The target is a 2'-5' RNA ligase superfamily protein from Actinomycetes, and the stretch used here may be just one domain of it. The binder is a minibinder, a small helical protein of 79 residues.

Target sequence: MTARHHVTVHLDGPAAQAIDALRAVWDPVMRGIAPAHVTVVYPEETVDTPLLLERLRRVAAVTAPIPLAIGRITAADEGRGGVFALVDDPTGRLAALRTELLRPPQRHGRYPFHATIAHPRTAESPARCWDALRGHDLAVPVTAHEALWTVTDTSTRTVLARYPFRG

The site has two neighboring parts. One is a largely helical surface running from P14 to G32, where small and greasy residues (A18, A21, L22, A24, V25, W26) sit among polar ones (Q17, D20, R31). The other is formed by E124, R128, A132 and L133, with the loop residues H136, D137 and L138 close by.

Starting binder: MVLSLEEAMDLLAKLPINPTSDEIKDLAEKIAEVVIANPDKAGSIYHRLLIAAIEKLAGKIDDPSARERLLEVVRKYRR

Backbone model:
């Protein structure tokens, strides 16, 4: 598996507990690779890495800690494309960070913020996961205090740099 | 001593990455005790998630008697 770099926010407290519990049941492989997280920038969106990181350093320094909530459970393709908890961003600060990071020449995709419960490539039965979990809203608050530059390989996710929200 | 629903979710979150059938059985039995002990919480999100967890975990237990006992809990409390 080729190494993949992301800008992420890792979850903690009750939000991480909820995602990790669901992953332990429905996607133990992904649970073994990465902590519970929300992706802000995907590898496919990154064209100029040095510029992305320079933006991240500057924008994080003026961003206040970001209140979020792990919310409604949703799925792609009746679960076969994965099962996710949507992430609410009531202050809009996570969306603003993502917008600043993905200004040209980066490629700005259309990804709602989410935490993955069952990934289509690692989960054994993501459609059964969806059937079991559909209709639920986790409604678990969490505050993000930093963005992370990470690399994920075959077996683990490594934090390469931390960017505290100082605003 | 019976755990709260939140404590049971925490135990699930801490299941070893490659658990043995015995580890899975022990966890599922603890979760089942929590489901049984909290009938006043039926319908709550964590009570429903724990029932779904018991069902999924039961499928990974080698001991057919333990598996069937856990599935009986699922059938009883899902309704």
């Amino acid at each position: 598996m080729t190494a993949r770099h992301h800008v992420t926010v890792h979850l903690d407290g009750p939000a991480a507990q909820a995602i990790d519990a669901l992953r332990a049941v429905w996607d133990p492989v992904m649970r073994g690779i990465a902590p519970a997280h929300v992706t802000v920038v995907y590898p496919e969106e990154t064209v100029d890495t040095p510029l992305l990181l320079e933006r991240l350093r500057r924008v994080a320094a003026v961003t206040a800690p970001i209140p979020l909530a792990i919310g409604r459970i949703t799925a792609a393709d009746e679960g076969r494309g994965g099962v996710f908890a949507l992430v609410d961003d009531p202050t809009g600060r996570l969306a603003a960070l993502r917008t600043e990071l993905l200004r040209p020449p980066q490629r700005h995709g259309r990804y709602p913020f989410h935490a993955t419960i069952a990934h289509p490539r690692t989960a054994e039965s993501p459609a059964r996961c969806w059937d079991a979990l559909r209709g639920h809203d986790l409604a678990v608050p969490v505050t993000a205090h930093e963005a992370l530059w990470t690399v994920t390989d075959t077996s683990t996710r490594t934090v390469l740099a931390r960017y505290p929200f100082r605003g | 001593m019976v755990l709260s629903l939140e404590e049971a979710m925490d135990l699930l979150a801490k299941l070893p990455i490659n658990p043995t059938s015995d580890e899975i059985k022990d966890l599922a039995e603890k979760i089942a005790e929590v489901v049984i002990a909290n009938p006043d919480k039926a319908g709550s999100i964590y009570h429903r998630l724990l029932i779904a967890a018991i069902e999924k975990l039961a499928g990974k237990i080698d001991d057919p008697s333990a598996r069937e006992r856990l599935l009986e809990v699922v059938r009883k409390y899902r309704r």

The starting binder meets this site with helix 1, the loop after it, and helix 3. On helix 1, D10, L12 and A13 lie against the target's Q17, D20, A21 and V25. In the loop, L15 rests on A24 and I17 on R31. On helix 3, I45 and R48 touch H136, L49 covers L22 and L133, A53 meets V25, and K56 lies over V25 and W26 while pairing with the acidic E124.

Nobody has measured binding here: the structures and the effects of every edit are the output of a structure prediction model. Each mutant below was built on the incumbent, meaning the best design so far, and compared with it.

## Trial 1: M9N

The M9N mutant's predicted binding fell far short of the incumbent's, so the incumbent stayed. M9 is on the binder's helix 1, where it only grazed the target's Q17, A18 and A21. With asparagine there, the model could no longer place the residue against the target with confidence. A likely reason is polarity: asparagine gives up methionine's long, greasy side chain beside two alanines.

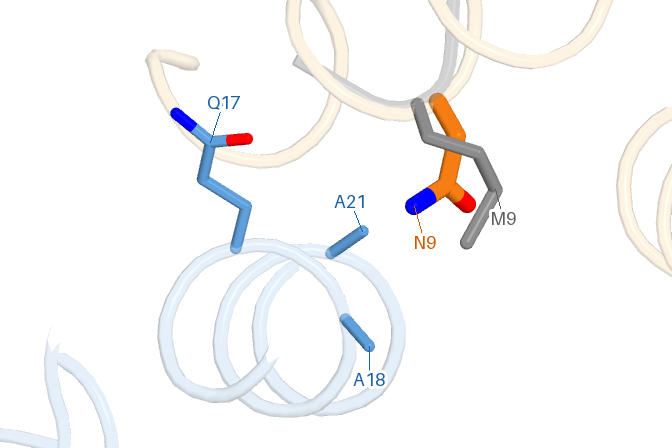
Close-up of M9N in orange over the old side chain in gray, with the target's Q17, A18 and A21 in blue. Dashes in these pictures mark polar contacts in a single prediction; the text follows the consensus of the predictions, so the two can differ.

## Trial 2: I45H

By the model's reckoning, I45H appeared to be neutral, and the incumbent was kept. I45 sits on helix 3, resting against the target's H136. The histidine kept that contact, reached D137 as well, and its side chain formed a hydrogen bond to D137's backbone. Nearby, L49 also came to touch H136, while K56 moved close to R128, which carries the same positive charge. The new polar contact probably made up for the lost greasy one.

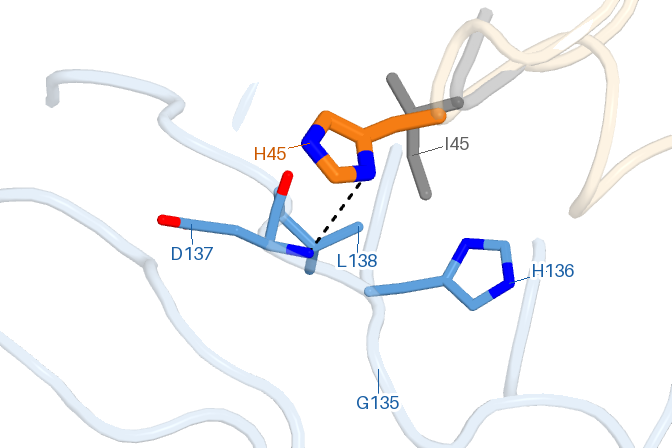
Close-up of I45H with the target's G135, H136, D137 and L138.

## Trial 3: A53G + K56L

Adding A53G and K56L together should make binding much weaker, according to the prediction, and neither was carried forward. Both positions are on helix 3. A53 had touched the target's V25; K56 had covered V25 and W26, paired its charge with E124 and hydrogen-bonded to S125. In the mutant, neither new residue could be placed confidently. Leucine cannot replace lysine's charge, which may have contributed, but the trial cannot divide the blame between the two edits.

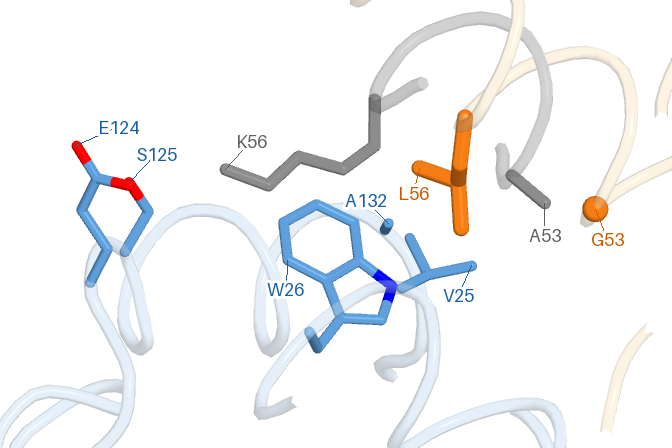
Close-up of A53G and K56L with the target's V25, W26, E124, S125 and A132.

## Trial 4: I17Q

I17Q: no real change in predicted binding, so the incumbent remained. I17 is in the loop after helix 1, where it lay against the target's R31. The glutamine gave up that contact, and its side chain instead made a hydrogen bond to the backbone of P28. One polar contact seems to have stood in for one greasy contact, suggesting that this spot tolerates either kind of side chain.

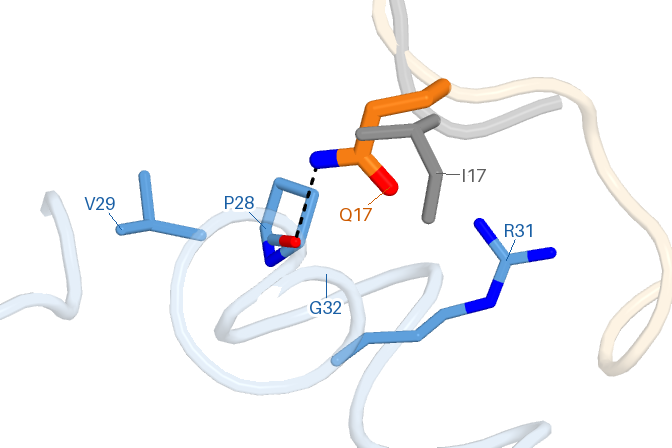
Close-up of I17Q with the target's P28, V29, R31 and G32.

## Trial 5: I45F

The model put the effect of I45F on binding as unfavorable, and the incumbent stayed. This is the helix 3 position from the second trial. Phenylalanine still touched the target's H136 and added L133 and L138, so on paper it made more contacts than isoleucine. The contacts therefore do not explain the loss. Phenylalanine is bulkier, and fitting it in may have carried a cost that a list of contacts does not show.

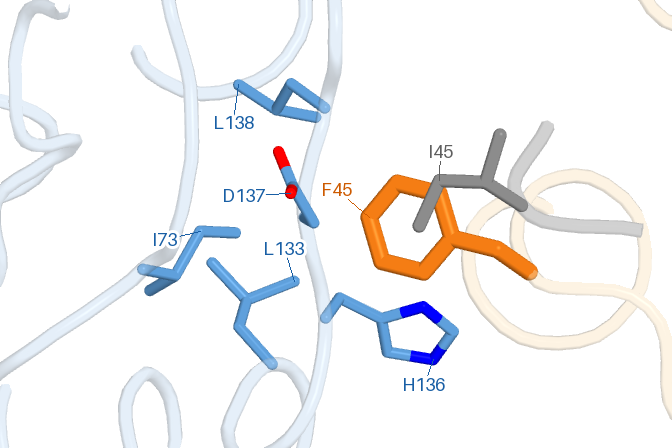
Close-up of I45F with the target's I73, L133, H136, D137 and L138.

## Trial 6: I17V + L49R

With I17V and L49R in place, predicted binding fell steeply, and both edits were dropped. I17, in the loop, had lain against the target's R31; L49, on helix 3, had covered the greasy pair L22 and L133. Neither replacement could be placed with confidence. Putting a charged arginine where leucine met two other leucines is the more obvious suspect, though the edits were not tested apart.

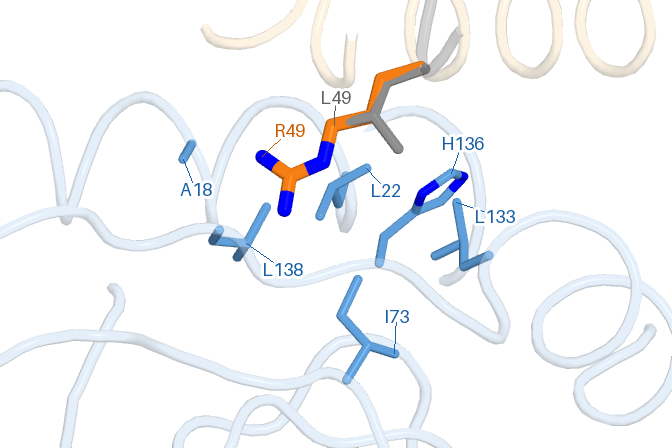
Close-up of L49R laid onto the earlier design's pose, with the target's A18, L22, I73, L133, H136 and L138.

## Trial 7: L15Q + K56V

The L15Q + K56V mutant was predicted to bind less well than the incumbent, which held its place. In the loop, Q15 kept the backbone hydrogen bond to the target's R31 but lost leucine's contact with A24. On helix 3, V56 still covered V25 and W26 but had neither the charge pairing with E124 nor the hydrogen bond to S125. Each edit removed something, and the lost charge pairing may be part of the reason, but the two effects cannot be separated.

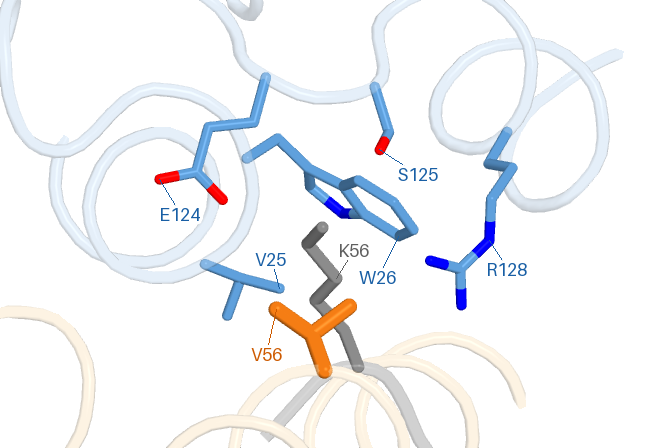
Close-up of K56V with the target's V25, W26, E124, S125 and R128.

## Trial 8: Y46W + L49Y

Together, Y46W and L49Y appeared to compromise binding in the model, and the incumbent carried on. Both residues are on helix 3. Y46 had only brushed the target's A18 and V140, and the tryptophan made no steady contact at all. Y49 still touched L22 and L133, just as leucine had. So little changed at the interface that the contacts do not really account for the drop; the extra bulk of both new side chains is one possible cause.

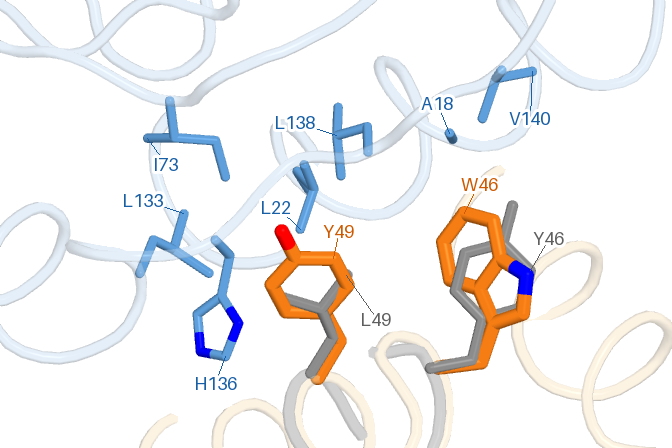
Close-up of Y46W and L49Y with the target's A18, L22, I73, L133, H136, L138 and V140.

## Trial 9: D10A + E55D

Adding D10A and E55D should make binding tighter, the model predicted, so this mutant became the new incumbent. On helix 1, D10 had touched the target's Q17 and hydrogen-bonded to it. A10 kept the touch without the bond, while the backbone of nearby E6 gained a hydrogen bond to Q17. E55, on helix 3, had no steady contact with the target before or after. Elsewhere, K56 lost its bond to S125. The backbone bond from E6 may have offset the one lost at position 10, but the edits came as a pair and the credit cannot be assigned.

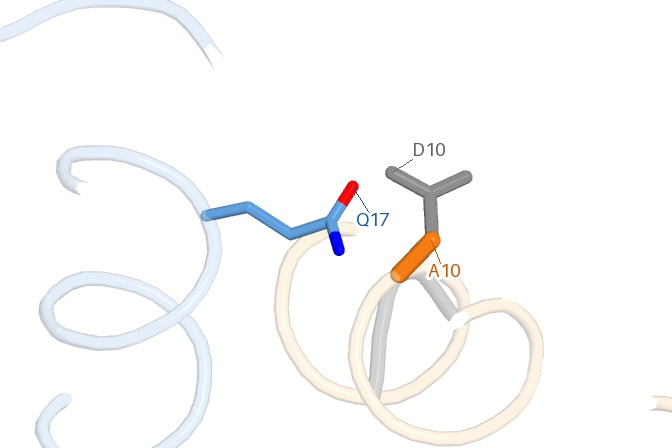
Close-up of D10A with the target's Q17.

## Trial 10: K56T

K56T: no change to speak of in predicted binding, and the incumbent, now carrying D10A and E55D, was kept. In it, K56 covered the target's V25 and W26 and paired with E124, but also sat near the like-charged R128. Threonine stayed on V25 and W26 and hydrogen-bonded to W26. Around it, A52 gained contact with W26, while A13 let go of Q17 and A53 of V25. Losing the lysine removed both an attraction and a repulsion, which may be why the result came out even.

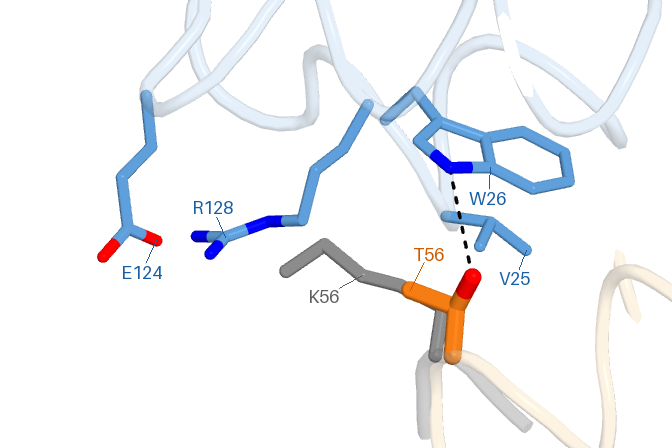
Close-up of K56T with the target's V25, W26, E124 and R128.

## Trial 11: L15R

The predicted effect of L15R on binding was strongly unfavorable, and the incumbent stayed. L15, in the loop after helix 1, rested on the target's A24, and its backbone hydrogen-bonded to R31. The arginine could not be placed confidently. It swaps a greasy side chain for a positively charged one close to another arginine, the target's R31, so repulsion between like charges is a reasonable guess.

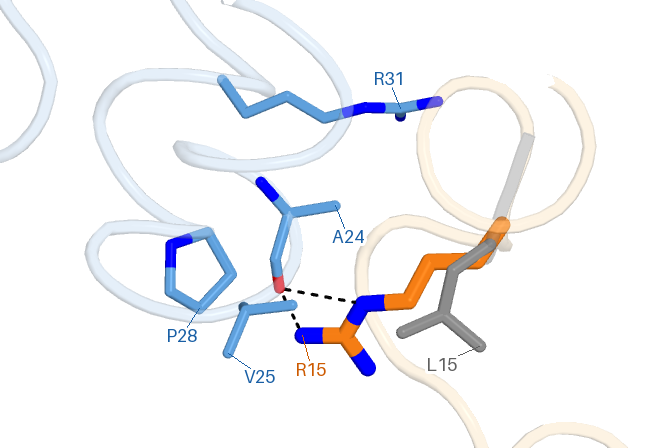
Close-up of L15R with the target's A24, V25, P28 and R31.

## Trial 12: L15I + A52L

With L15I and A52L in place, predicted binding dropped a long way, and neither edit was kept. I15 held the loop's backbone hydrogen bond to the target's R31 but lost the contact with A24. On helix 3, L52 pressed on A132, where alanine had only skimmed W26 and A132. Other contacts went too: E6's backbone bond to Q17, A53's touch on V25 and K56's pairing with E124. The larger side chain at 52 may have shifted the binder, though the trial cannot tell its effect from that of L15I.

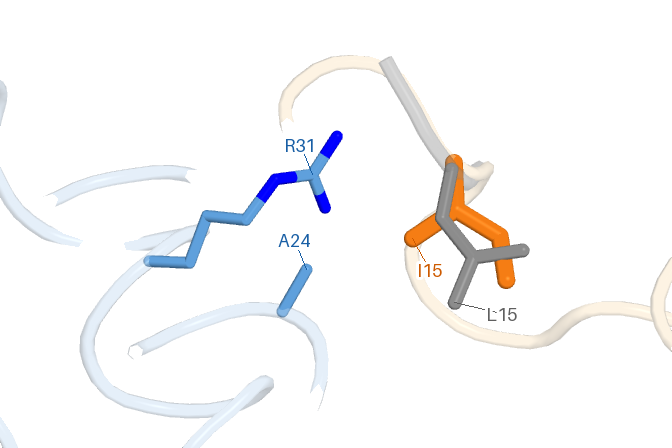
Close-up of L15I with the target's A24 and R31.

## Trial 13: K56E

The K56E mutant was predicted to outperform the incumbent by a wide margin, and it took over. At this position on helix 3, lysine had paired with the target's E124 while crowding R128. Glutamate reversed the charge: it stayed on V25 and W26, added contact with R128 and formed a salt bridge with it. A52 gained W26, but A13 lost Q17, A53 lost V25 and L15 lost its backbone bond to R31. Turning a repulsion into an attraction at R128 is the likeliest reason for the gain.

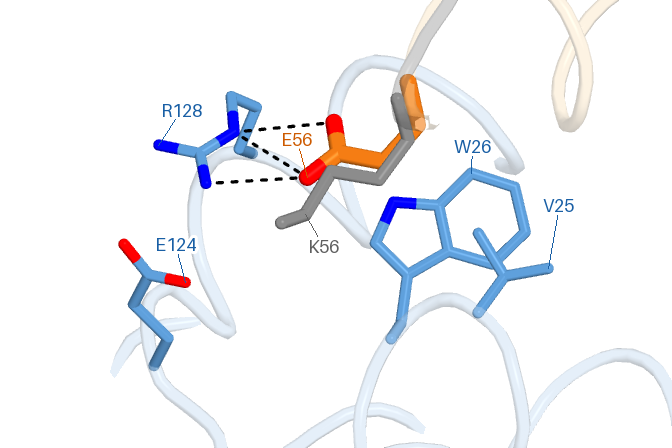
Close-up of K56E with the target's V25, W26, E124 and R128.

## Trial 14: E6N + S44D

Together, E6N and S44D appeared to compromise binding badly in the model, and the incumbent, now with E56, was retained. E6 is on helix 1, where its backbone hydrogen-bonded to the target's Q17. S44 is in the loop before helix 3 and had no steady contact with the target. In the mutant, neither new residue could be placed confidently. Nothing in the earlier contacts explains so large a loss, and this trial alone cannot say which edit caused it.

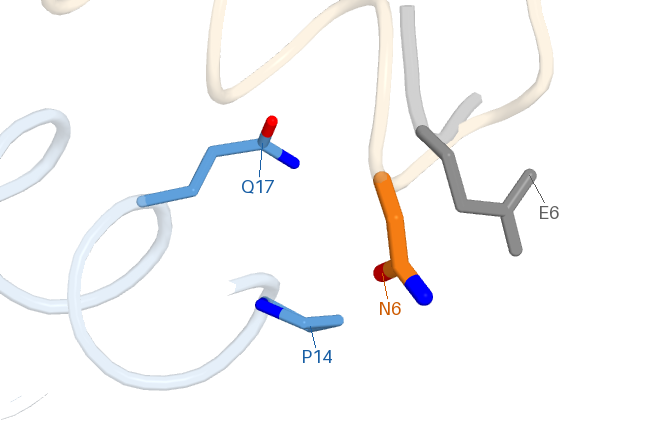
Close-up of E6N laid onto the earlier design's pose, with the target's P14 and Q17.

## Trial 15: E56F

Adding E56F should make binding much weaker, by the model's estimate, so the incumbent kept E56. Phenylalanine still covered the target's V25, W26 and R128 and touched S125 too, but it could not keep the salt bridge with R128. Some contacts appeared elsewhere, including a salt bridge from K60 to E124, while E6 lost its backbone bond to Q17, I45 lost D137 and A52 lost W26. The missing negative charge beside R128 is the simplest explanation.

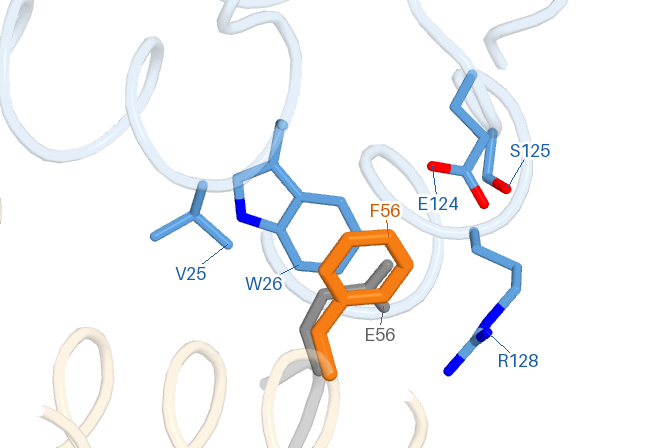
Close-up of E56F with the target's V25, W26, E124, S125 and R128.

## Trial 16: E6N

E6N: no meaningful change in predicted binding, and the incumbent stood. Asparagine's backbone made the same hydrogen bond to the target's Q17 that glutamate's had, and I17 also came to touch G32. Since that bond comes from the backbone, the side chain probably matters little here. Because E6N alone was harmless, the earlier collapse points to S44D, either by itself or in combination with E6N.

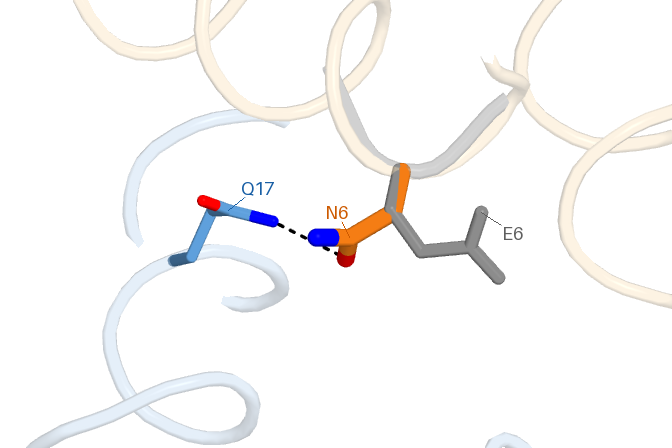
Close-up of E6N with the target's Q17.

## The best design, and what this target wants

The overall best was the incumbent from the thirteenth trial, which carries D10A, E55D and K56E. Its binding is predicted to be far better than the starting binder's.

Final sequence: MVLSLEEAMALLAKLPINPTSDEIKDLAEKIAEVVIANPDKAGSIYHRLLIAAIDELAGKIDDPSARERLLEVVRKYRR

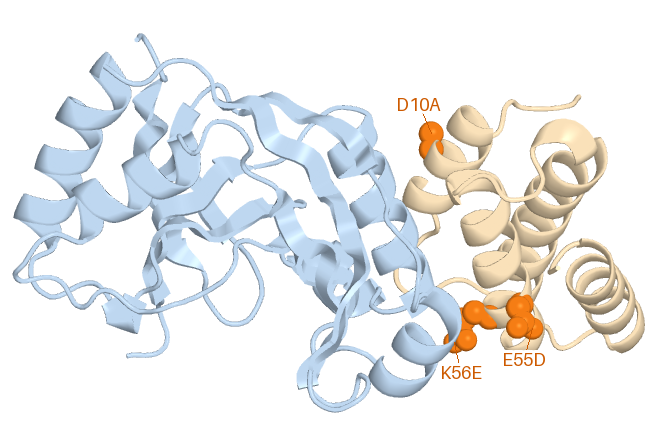
The whole final complex, with the target in pale blue, the binder in pale orange, and the side chains that differ from the start as orange spheres.

The clearest lesson is at position 56. The predictions favor a side chain that covers the target's V25 and W26 and also brings a negative charge to R128. Glutamate did both. Threonine merely matched lysine, and phenylalanine covered the surface without the charge and did far worse. Valine and leucine also sat in losing mutants, though each came with a second edit.

On helix 1, the predictions favor keeping methionine at position 9 and avoiding asparagine there. Position 6 seems free to vary, since its bond to Q17 comes from the backbone. Alanine at 10 is compatible with the best design, but its own share of the gain is unknown.

In the loop, leucine at 15 looks worth keeping against A24. Arginine was clearly disfavored, while glutamine and isoleucine failed only in company. Position 17 accepted glutamine as readily as isoleucine.

On helix 3, position 45 tolerated isoleucine or histidine near H136 but not phenylalanine. Leucine at 49 suits the greasy patch around L22; arginine and tyrosine both appeared in weaker mutants, though never alone. Extra bulk at 52 and an aspartate at 44 are best treated with suspicion, since neither was tested by itself.